Engineer: The target is the bacterial large ribosomal subunit protein bL21.

Target sequence: MKKAVITVAGLQYVVAEGDTINVNRLDADKKSYTFEAMLLIDDKKTTVGTPVVAGSRVVTEVTDAEARGEKVTAIRFKAKKRVTKVRGHKQSLTTLKIKSIA

Starting minibinder sequence: SNEFERLARAFVLLAEQRGTPKEIENFTNELEKLFKAGAFVVEEEDEEENARIYRRMLRRMRRIKRRKEAEAAAANQ

Folding the sequences together gives this model.
């Protein structure tokens, strides 16, 4: 299974095909983003970028352009957390699904 | 700027999230190759900075490897 490390909005993510990641909100009205990999891992071979692996493509699809990233603590795992106003804690995230790594 | 640091951190992240001890050894070898080749050195100051980063990230990867080896050993009890 192919894996890659990509940089999105200044942060690094380890991804494999079919993964879903939440990144800091991407402000463009795009349905898909393609990234060059910093590292490409193909089961037994590691390809290292300088700074990116030339010709590599991590193709992603936006599944939720503005996902909410609030965290619910484990102590309330069976019941919805009673949170009346958490607007100041809301993180604006974009959910990306990894479609292919080449 | 600090492209070497970003790459070294990528290896550490990979080691932590997905690396087996054998794979981490391979990642360490790749990072060493980059460092010795002078990757991302534009000025003399970069060489010293990259050396510090390399040593720090190497220590981190070796610590992760040892922890995973210990976890594997404990699981076999």
């Amino acid at each position: 299974m192919k894996k890659a490390v990509i940089t999105v909005a200044g942060l690094q993510y380890v991804v494999a095909e079919g993964d879903t990641i939440n990144v800091n909100r991407l402000d463009a009205d795009k349905k898909s983003y393609t990234f060059e990999a910093m590292l490409l891992i193909d089961d037994k071979k590691t390809t290292v970028g300088t700074p990116v692996v030339a010709g590599s493509r991590v193709v992603t699809e936006v599944t939720d352009a503005e996902a909410r990233g609030e965290k619910v603590t484990a102590i309330r795992f069976k019941a919805k957390k009673r949170v009346t106003k958490v607007r100041g804690h809301k993180q604006s995230l974009t959910t990306l699904k990894i479609k292919s790594i080449a | 700027s600090n492209e070497f640091e970003r790459l070294a951190r990528a290896f550490v992240l990979l080691a932590e999230q997905r690396g087996t001890p054998k794979e981490i050894e391979n990642f360490t070898n790749e990072l060493e190759k980059l460092f010795k080749a002078g990757a991302f050195v534009v000025e003399e100051e970069d060489e010293e900075e990259n050396a510090r980063i390399y040593r720090r990230m190497l220590r981190r990867m070796r610590r992760i490897k040892r922890r995973k080896e210990a976890e594997a050993a404990a699981a076999n009890q």

Analyst: All the structures and binding effects here are computed, not measured in a laboratory.

Engineer: Binder L34, in helix 2, rests against target V48. Evaluate L34W: is it predicted to be a better binder, a worse one, or equivalent?

Analyst: A worse binder, so the starting design stays. The variant has no reliable predicted placement, but tryptophan may be too bulky for the space beside target V48.

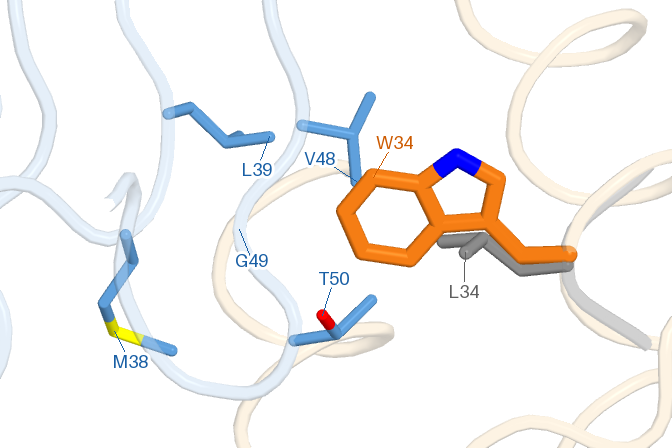
L34W overlaid on the starting pose near target V48, G49 and T50, with the old side chain gray, the new one orange and target residues blue. Here and below, any dashes link polar atoms that lie close in one sampled model; some don't hold up in repeat predictions, and the text doesn't count them.

Engineer: In binder helix 1, R6 makes a backbone hydrogen bond to target Q12, L7 touches target L39 and V48, and F11 also meets L39. Up, down, or flat: predicted binding after R6F/L7I/F11W?

Analyst: Down. The modelled arrangement is uncertain, and with three simultaneous substitutions, none can take the blame alone.

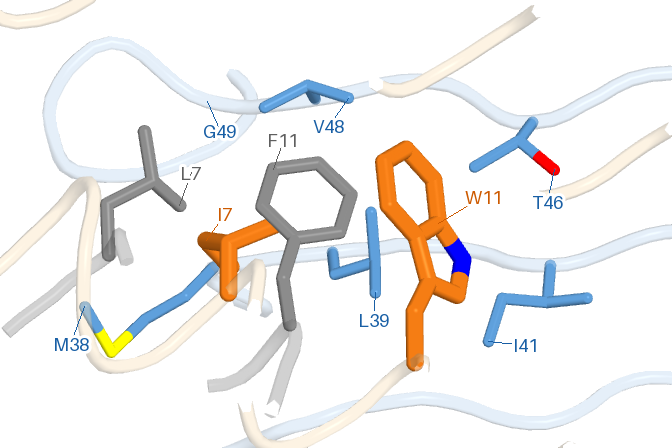
L7I and F11W near target M38, L39, I41 and V48.

Engineer: Binder R18 touches target K3 and V14 and forms a salt bridge with D19. Binder E30 grazes target V48, and the binder's loop residue F40 lies against target T50 and P51. What's the predicted effect of R18V/E30G/F40I?

Analyst: Negative. No dependable pose emerges. Losing the salt bridge, loosening helix 2 with glycine and removing the loop's aromatic ring could each contribute.

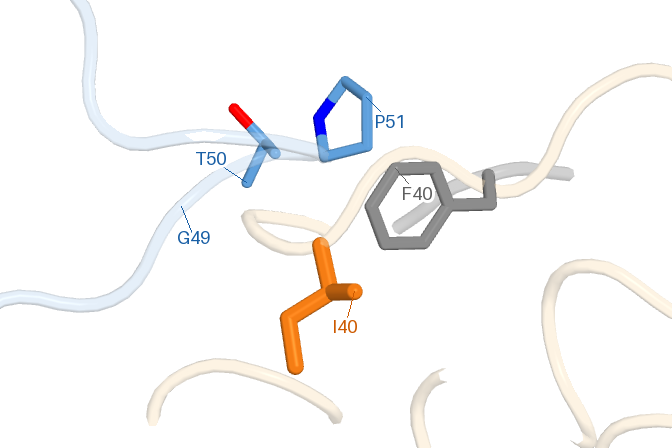
F40I overlaid on the starting pose beside target G49, T50 and P51.

Engineer: Back to binder R6 and its backbone hydrogen bond to target Q12. Is the R6M variant predicted to bind worse than the starting design?

Analyst: No, better, and it becomes the best design so far. Methionine keeps the hydrogen bond and adds packing against target M38, which probably suits a nonpolar neighbour more than a charged one. Binder L7 also trades target L39 for P51, while binder L34 loses target V48.

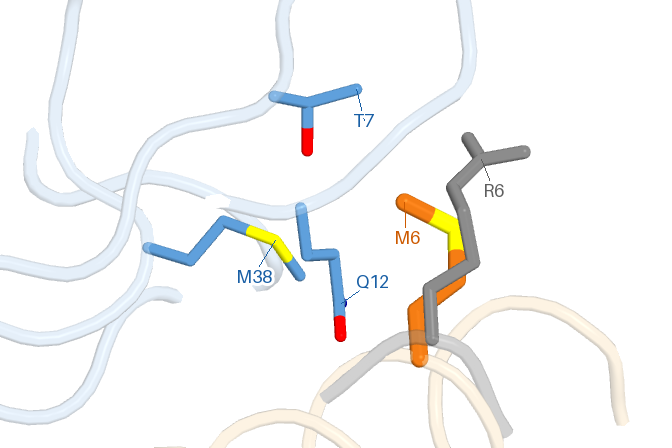
R6M beside target T7, Q12 and M38.

Engineer: Binder F27, in helix 2, only brushes target I41 and T46. True or false: compared with the best design so far, F27V changes predicted binding very little.

Analyst: True, so it is not carried forward. Valine settles against both target residues, while helix 1 gains some contacts and loses others. Those shifts may cancel out.

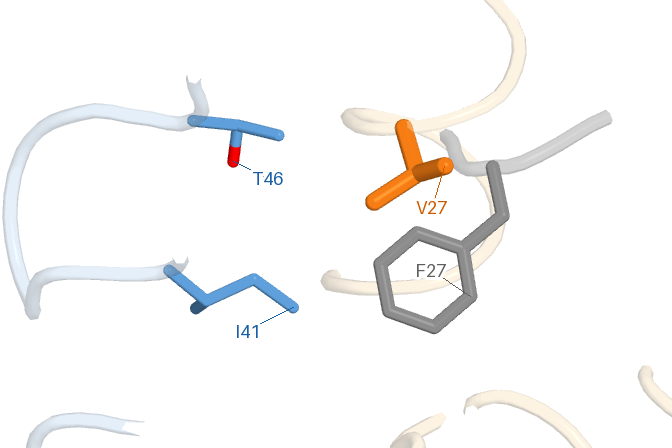
F27V beside target I41 and T46.

Engineer: Binder Q17, in helix 1, leans on target V14. So if I introduce Q17L, does predicted binding go down?

Analyst: Yes, it drops sharply. Leucine looks like a natural partner for valine, but the variant cannot be placed with confidence, and the contacts don't explain the loss.

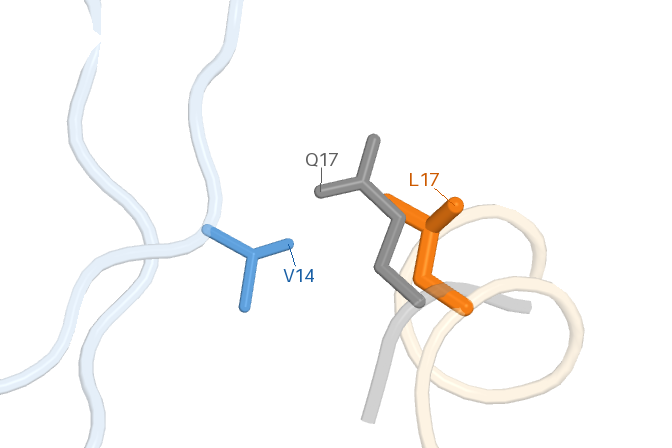
Q17L beside target V14.

Engineer: Binder F11 now touches target L39 and V48. How is F11Y expected to bind: better, worse, or equivalently?

Analyst: Far worse, with no trustworthy pose. Tyrosine adds only a hydroxyl, which may crowd an already tight spot or be buried without a hydrogen-bonding partner.

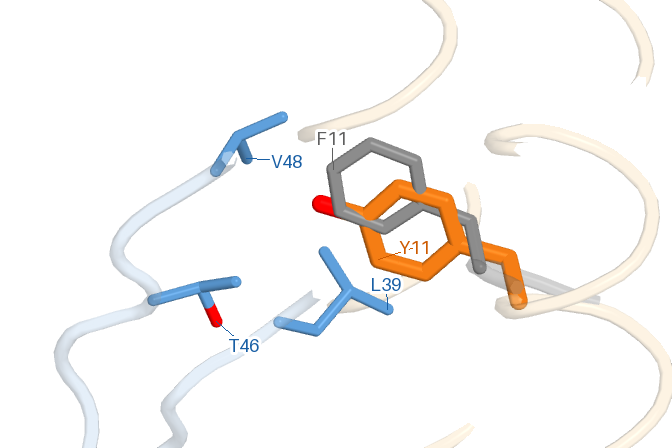
F11Y near target L39, T46 and V48.

Engineer: Binder L7 sits among target M38, V48, G49 and P51. Is modelled binding up, down, or flat after L7E?

Analyst: Down, by a lot. The new contacts are uncertain, but burying a carboxylate in that largely nonpolar patch would probably be costly.

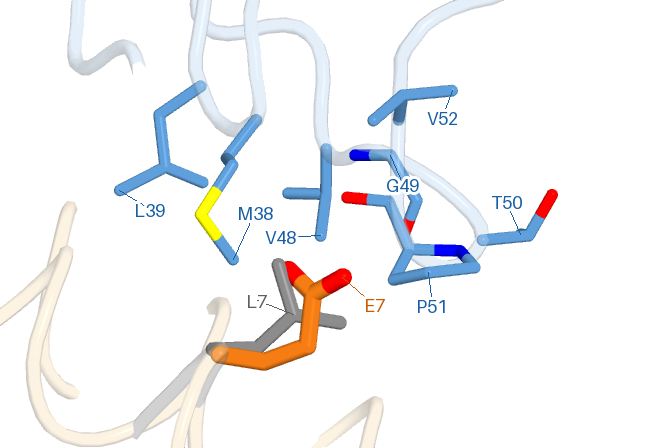
L7E overlaid on the earlier pose among target M38, V48, G49 and P51.

Engineer: Binder E23, in helix 2, forms a salt bridge with target K3. What's the effect of E23K on predicted binding?

Analyst: Strongly negative. There is no convincing bound arrangement. Reversing the charge likely turns attraction to target K3 into repulsion.

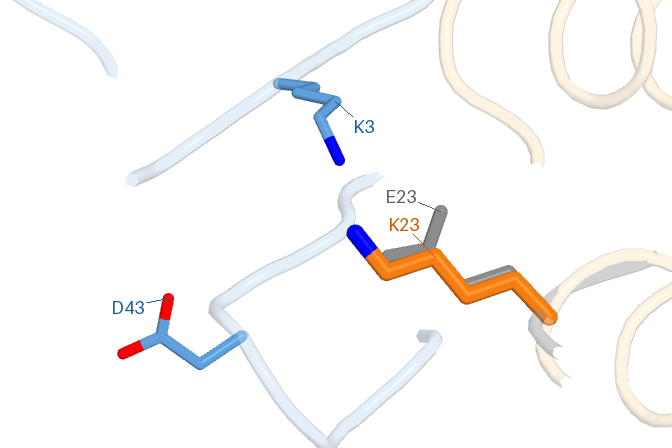
E23K overlaid on the earlier pose near target K3 and D43.

Engineer: Binder L14, in helix 1, contacts target V5 and I41. Is L14K predicted to bind worse than the best design so far?

Analyst: Yes, far worse, and its placement is unresolved. Those hydrophobic strand residues presumably offer nothing to compensate for taking lysine's charge out of water.

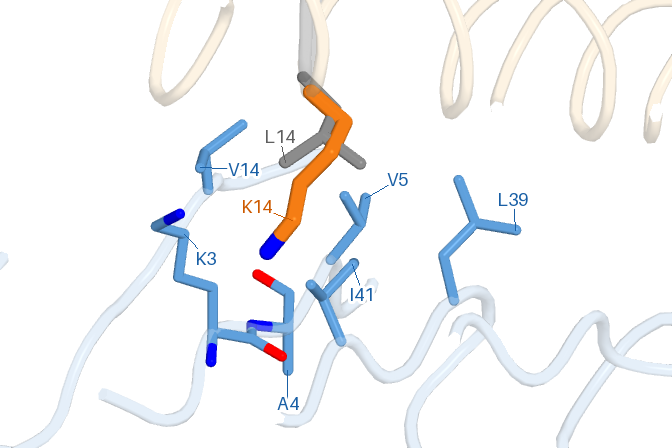
L14K overlaid on the earlier pose near target K3, V5, L39 and I41.

Engineer: Binder L14 meets target V5 and I41, binder F27 skims target I41 and T46, and binder L31, in helix 2, has no consistent contact. True or false: L14F/F27V/L31M changes predicted binding very little.

Analyst: False; it improves, and all three join R6M in the best design so far. Binder F14 reaches target K3, V5, V14, L39 and I41. Binder V27 meets target L39 and T46, and binder M31 grazes target V48. The ring may cover the strand surface more fully, and F27V alone makes little difference, but the gain can only be assigned to the combination.

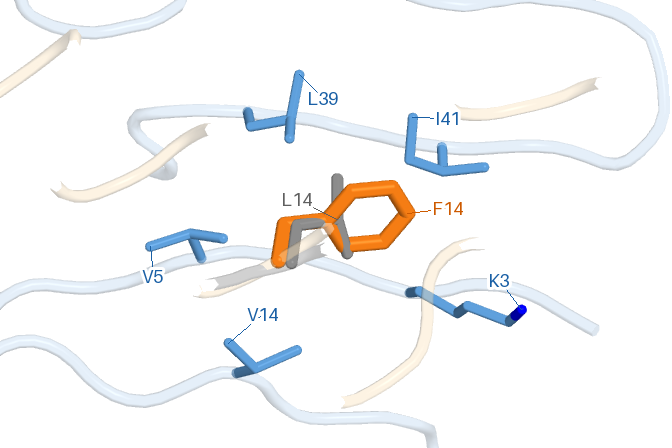
L14F among target K3, V5, V14, L39 and I41.

Engineer: In that design, binder F40 rests on target T50. If I introduce F40Y, is binding expected to go down?

Analyst: Yes, it drops, so phenylalanine stays. Tyrosine still touches target T50, while binder L7 loses target M38. The hydroxyl may nudge the binder out of position, though the contacts give no firm explanation.

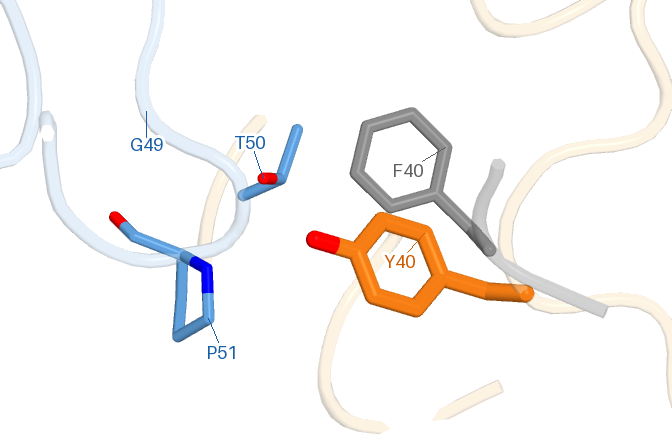
F40Y beside target G49, T50 and P51.

Engineer: Binder F11 still lies against target L39 and V48. Evaluate F11S: a better, worse, or equivalent predicted binder?

Analyst: A far better one, making this the best design so far. Serine hardly reaches target L39, but binder E3, L7 and A10 regain target P51, V48 and V5, respectively, while binder V27 loses L39. A small residue may let helix 1 seat more snugly, which also fits the poor result with tyrosine.

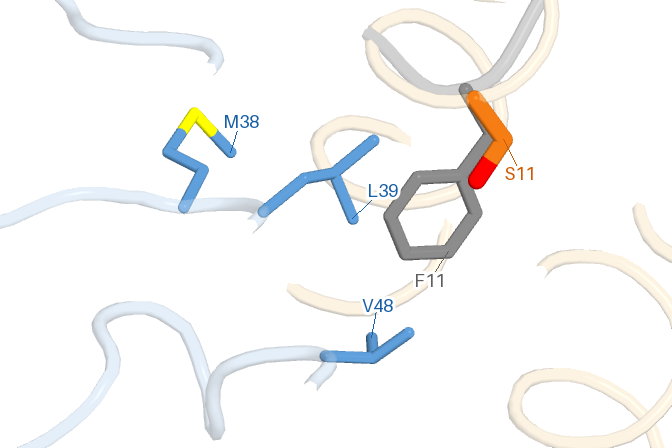
F11S near target M38, L39 and V48.

Engineer: Binder L7 contacts target M38, V48, G49 and P51. Binder R18 has a backbone hydrogen bond to target K3, touches V14 and pairs with D19. Binder E30 lies against target T46 and V48. Up, down, or flat: computed binding after L7I/R18I/E30A?

Analyst: Down. Binder I7 loses target G49 and P51, binder I18 keeps target K3 and V14 but lacks the salt bridge, and binder A30 retains only target V48. Any of these losses could matter.

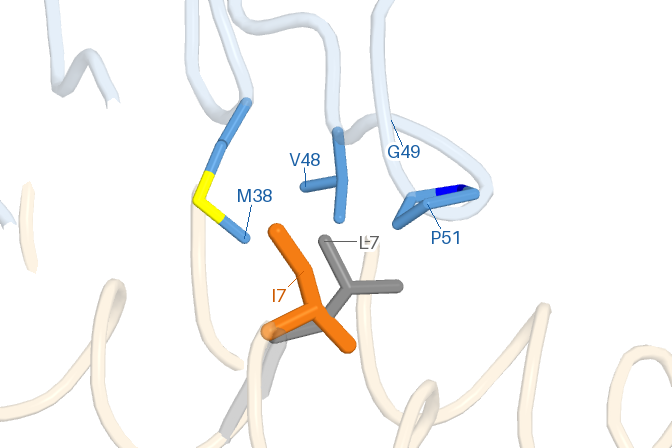
L7I among target M38, V48, G49 and P51.

Engineer: Take binder L7 alone, in that same patch of target M38, V48, G49 and P51. What's the predicted effect of L7F on binding?

Analyst: Strongly negative. The ring touches the same residues, but binder E3 loses target P51, binder M6 its hydrogen bond to target Q12, and binder A10 its contact with target V5. The extra bulk probably levers helix 1 away.

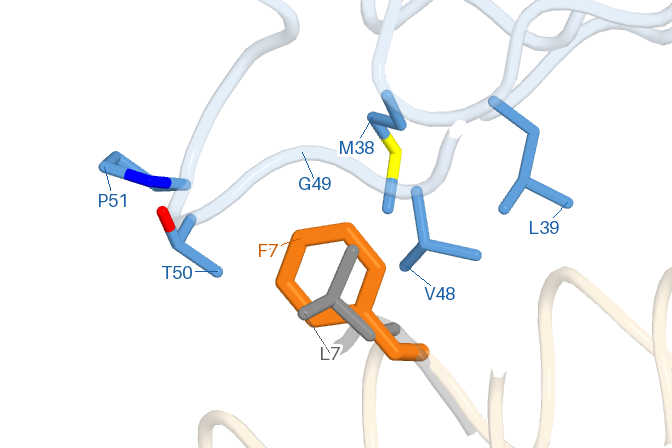
L7F among target M38, L39, V48 and P51.

Engineer: Binder R18, in helix 1, still engages target K3 and V14 and makes its salt bridge with D19. Is R18Y expected to bind worse than the best design so far?

Analyst: Yes, it is worse. Tyrosine spreads over target M1, K3, V14, V15 and A16, keeps the backbone hydrogen bond and even hydrogen-bonds to D19. That broader contact apparently cannot replace the charge pair.

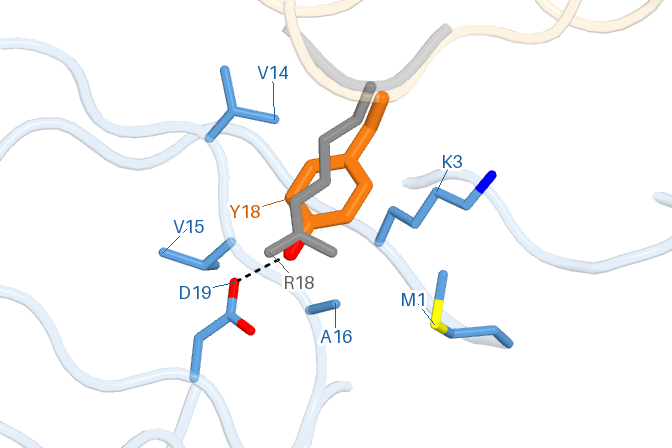
R18Y near target M1, K3, V14, A16 and D19.

Engineer: Starting from those same arginine contacts, true or false: R18H changes predicted binding very little.

Analyst: False; it deteriorates. Histidine keeps the backbone hydrogen bond to target K3 and the packing against V14. Only the salt bridge to target D19 disappears, which suggests that arginine's reach and charge are what count.

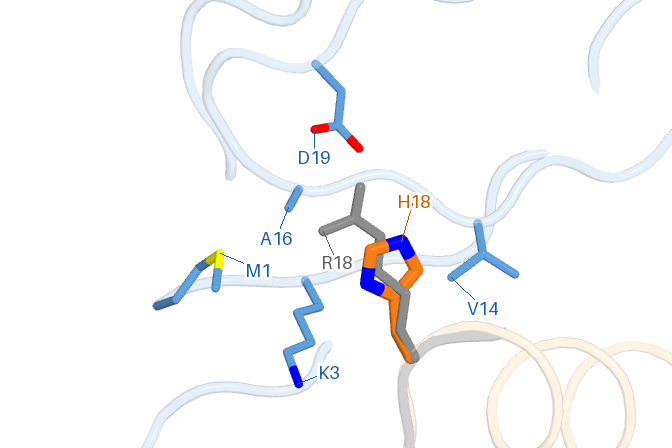
R18H near target K3, V14 and D19.

Engineer: Binder M6 touches target M38 and makes a backbone hydrogen bond to target Q12. So if I introduce M6V, does predicted binding go down?

Analyst: No, it holds about steady, and methionine stays. Valine keeps target M38 but loses the hydrogen bond, and binder A10 loses target V5 and L39. Nonpolar contact with M38 seems to be what matters most at this position.

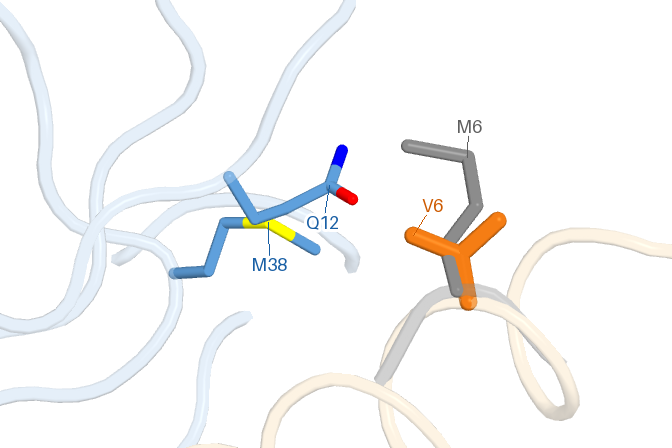
M6V beside target Q12 and M38.

Engineer: Which design ranks highest overall?

Analyst: The one carrying R6M/F11S/L14F/F27V/L31M. It is predicted to bind far better than the start, with a confidently modelled interface.

Its sequence: SNEFEMLARASVLFAEQRGTPKEIENVTNEMEKLFKAGAFVVEEEDEEENARIYRRMLRRMRRIKRRKEAEAAAANQ

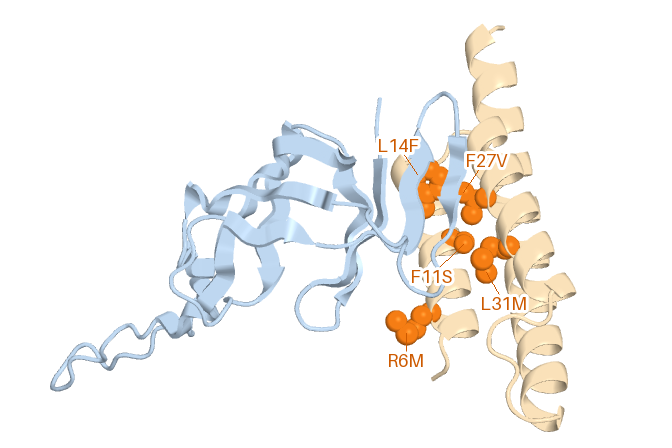
The whole final complex, with the target pale blue, the binder pale orange and the side chains that differ from the start as orange spheres.

Engineer: What does this target want from a binder?

Analyst: The predictions favor a helix lying close against the target's hydrophobic strands, with carefully sized side chains. On the binder, that means methionine or valine at 6 against target M38, leucine at 7 among target M38, V48, G49 and P51, and a small serine at 11. Binder A10 sits against target V5, M38 and L39. Binder position 14 suits a hydrophobic residue facing target L39 and I41, with phenylalanine favored in combination with binder V27 and M31.

Around that core, they favor two charge pairs: binder R18 with target D19, and binder E23 with target K3. They also favor keeping binder Q17 on target V14, binder L34 by target V48, and binder F40 against the target's T50 and P51 loop.

They disfavor glutamate or phenylalanine at binder position 7, aromatic rings at 11, lysine at 14, leucine at 17, tryptophan at 34, tyrosine at 40, and breaking either salt bridge. A side chain that touches more of the target can still lower predicted binding, while a smaller one can raise it, probably by letting its neighbours fit.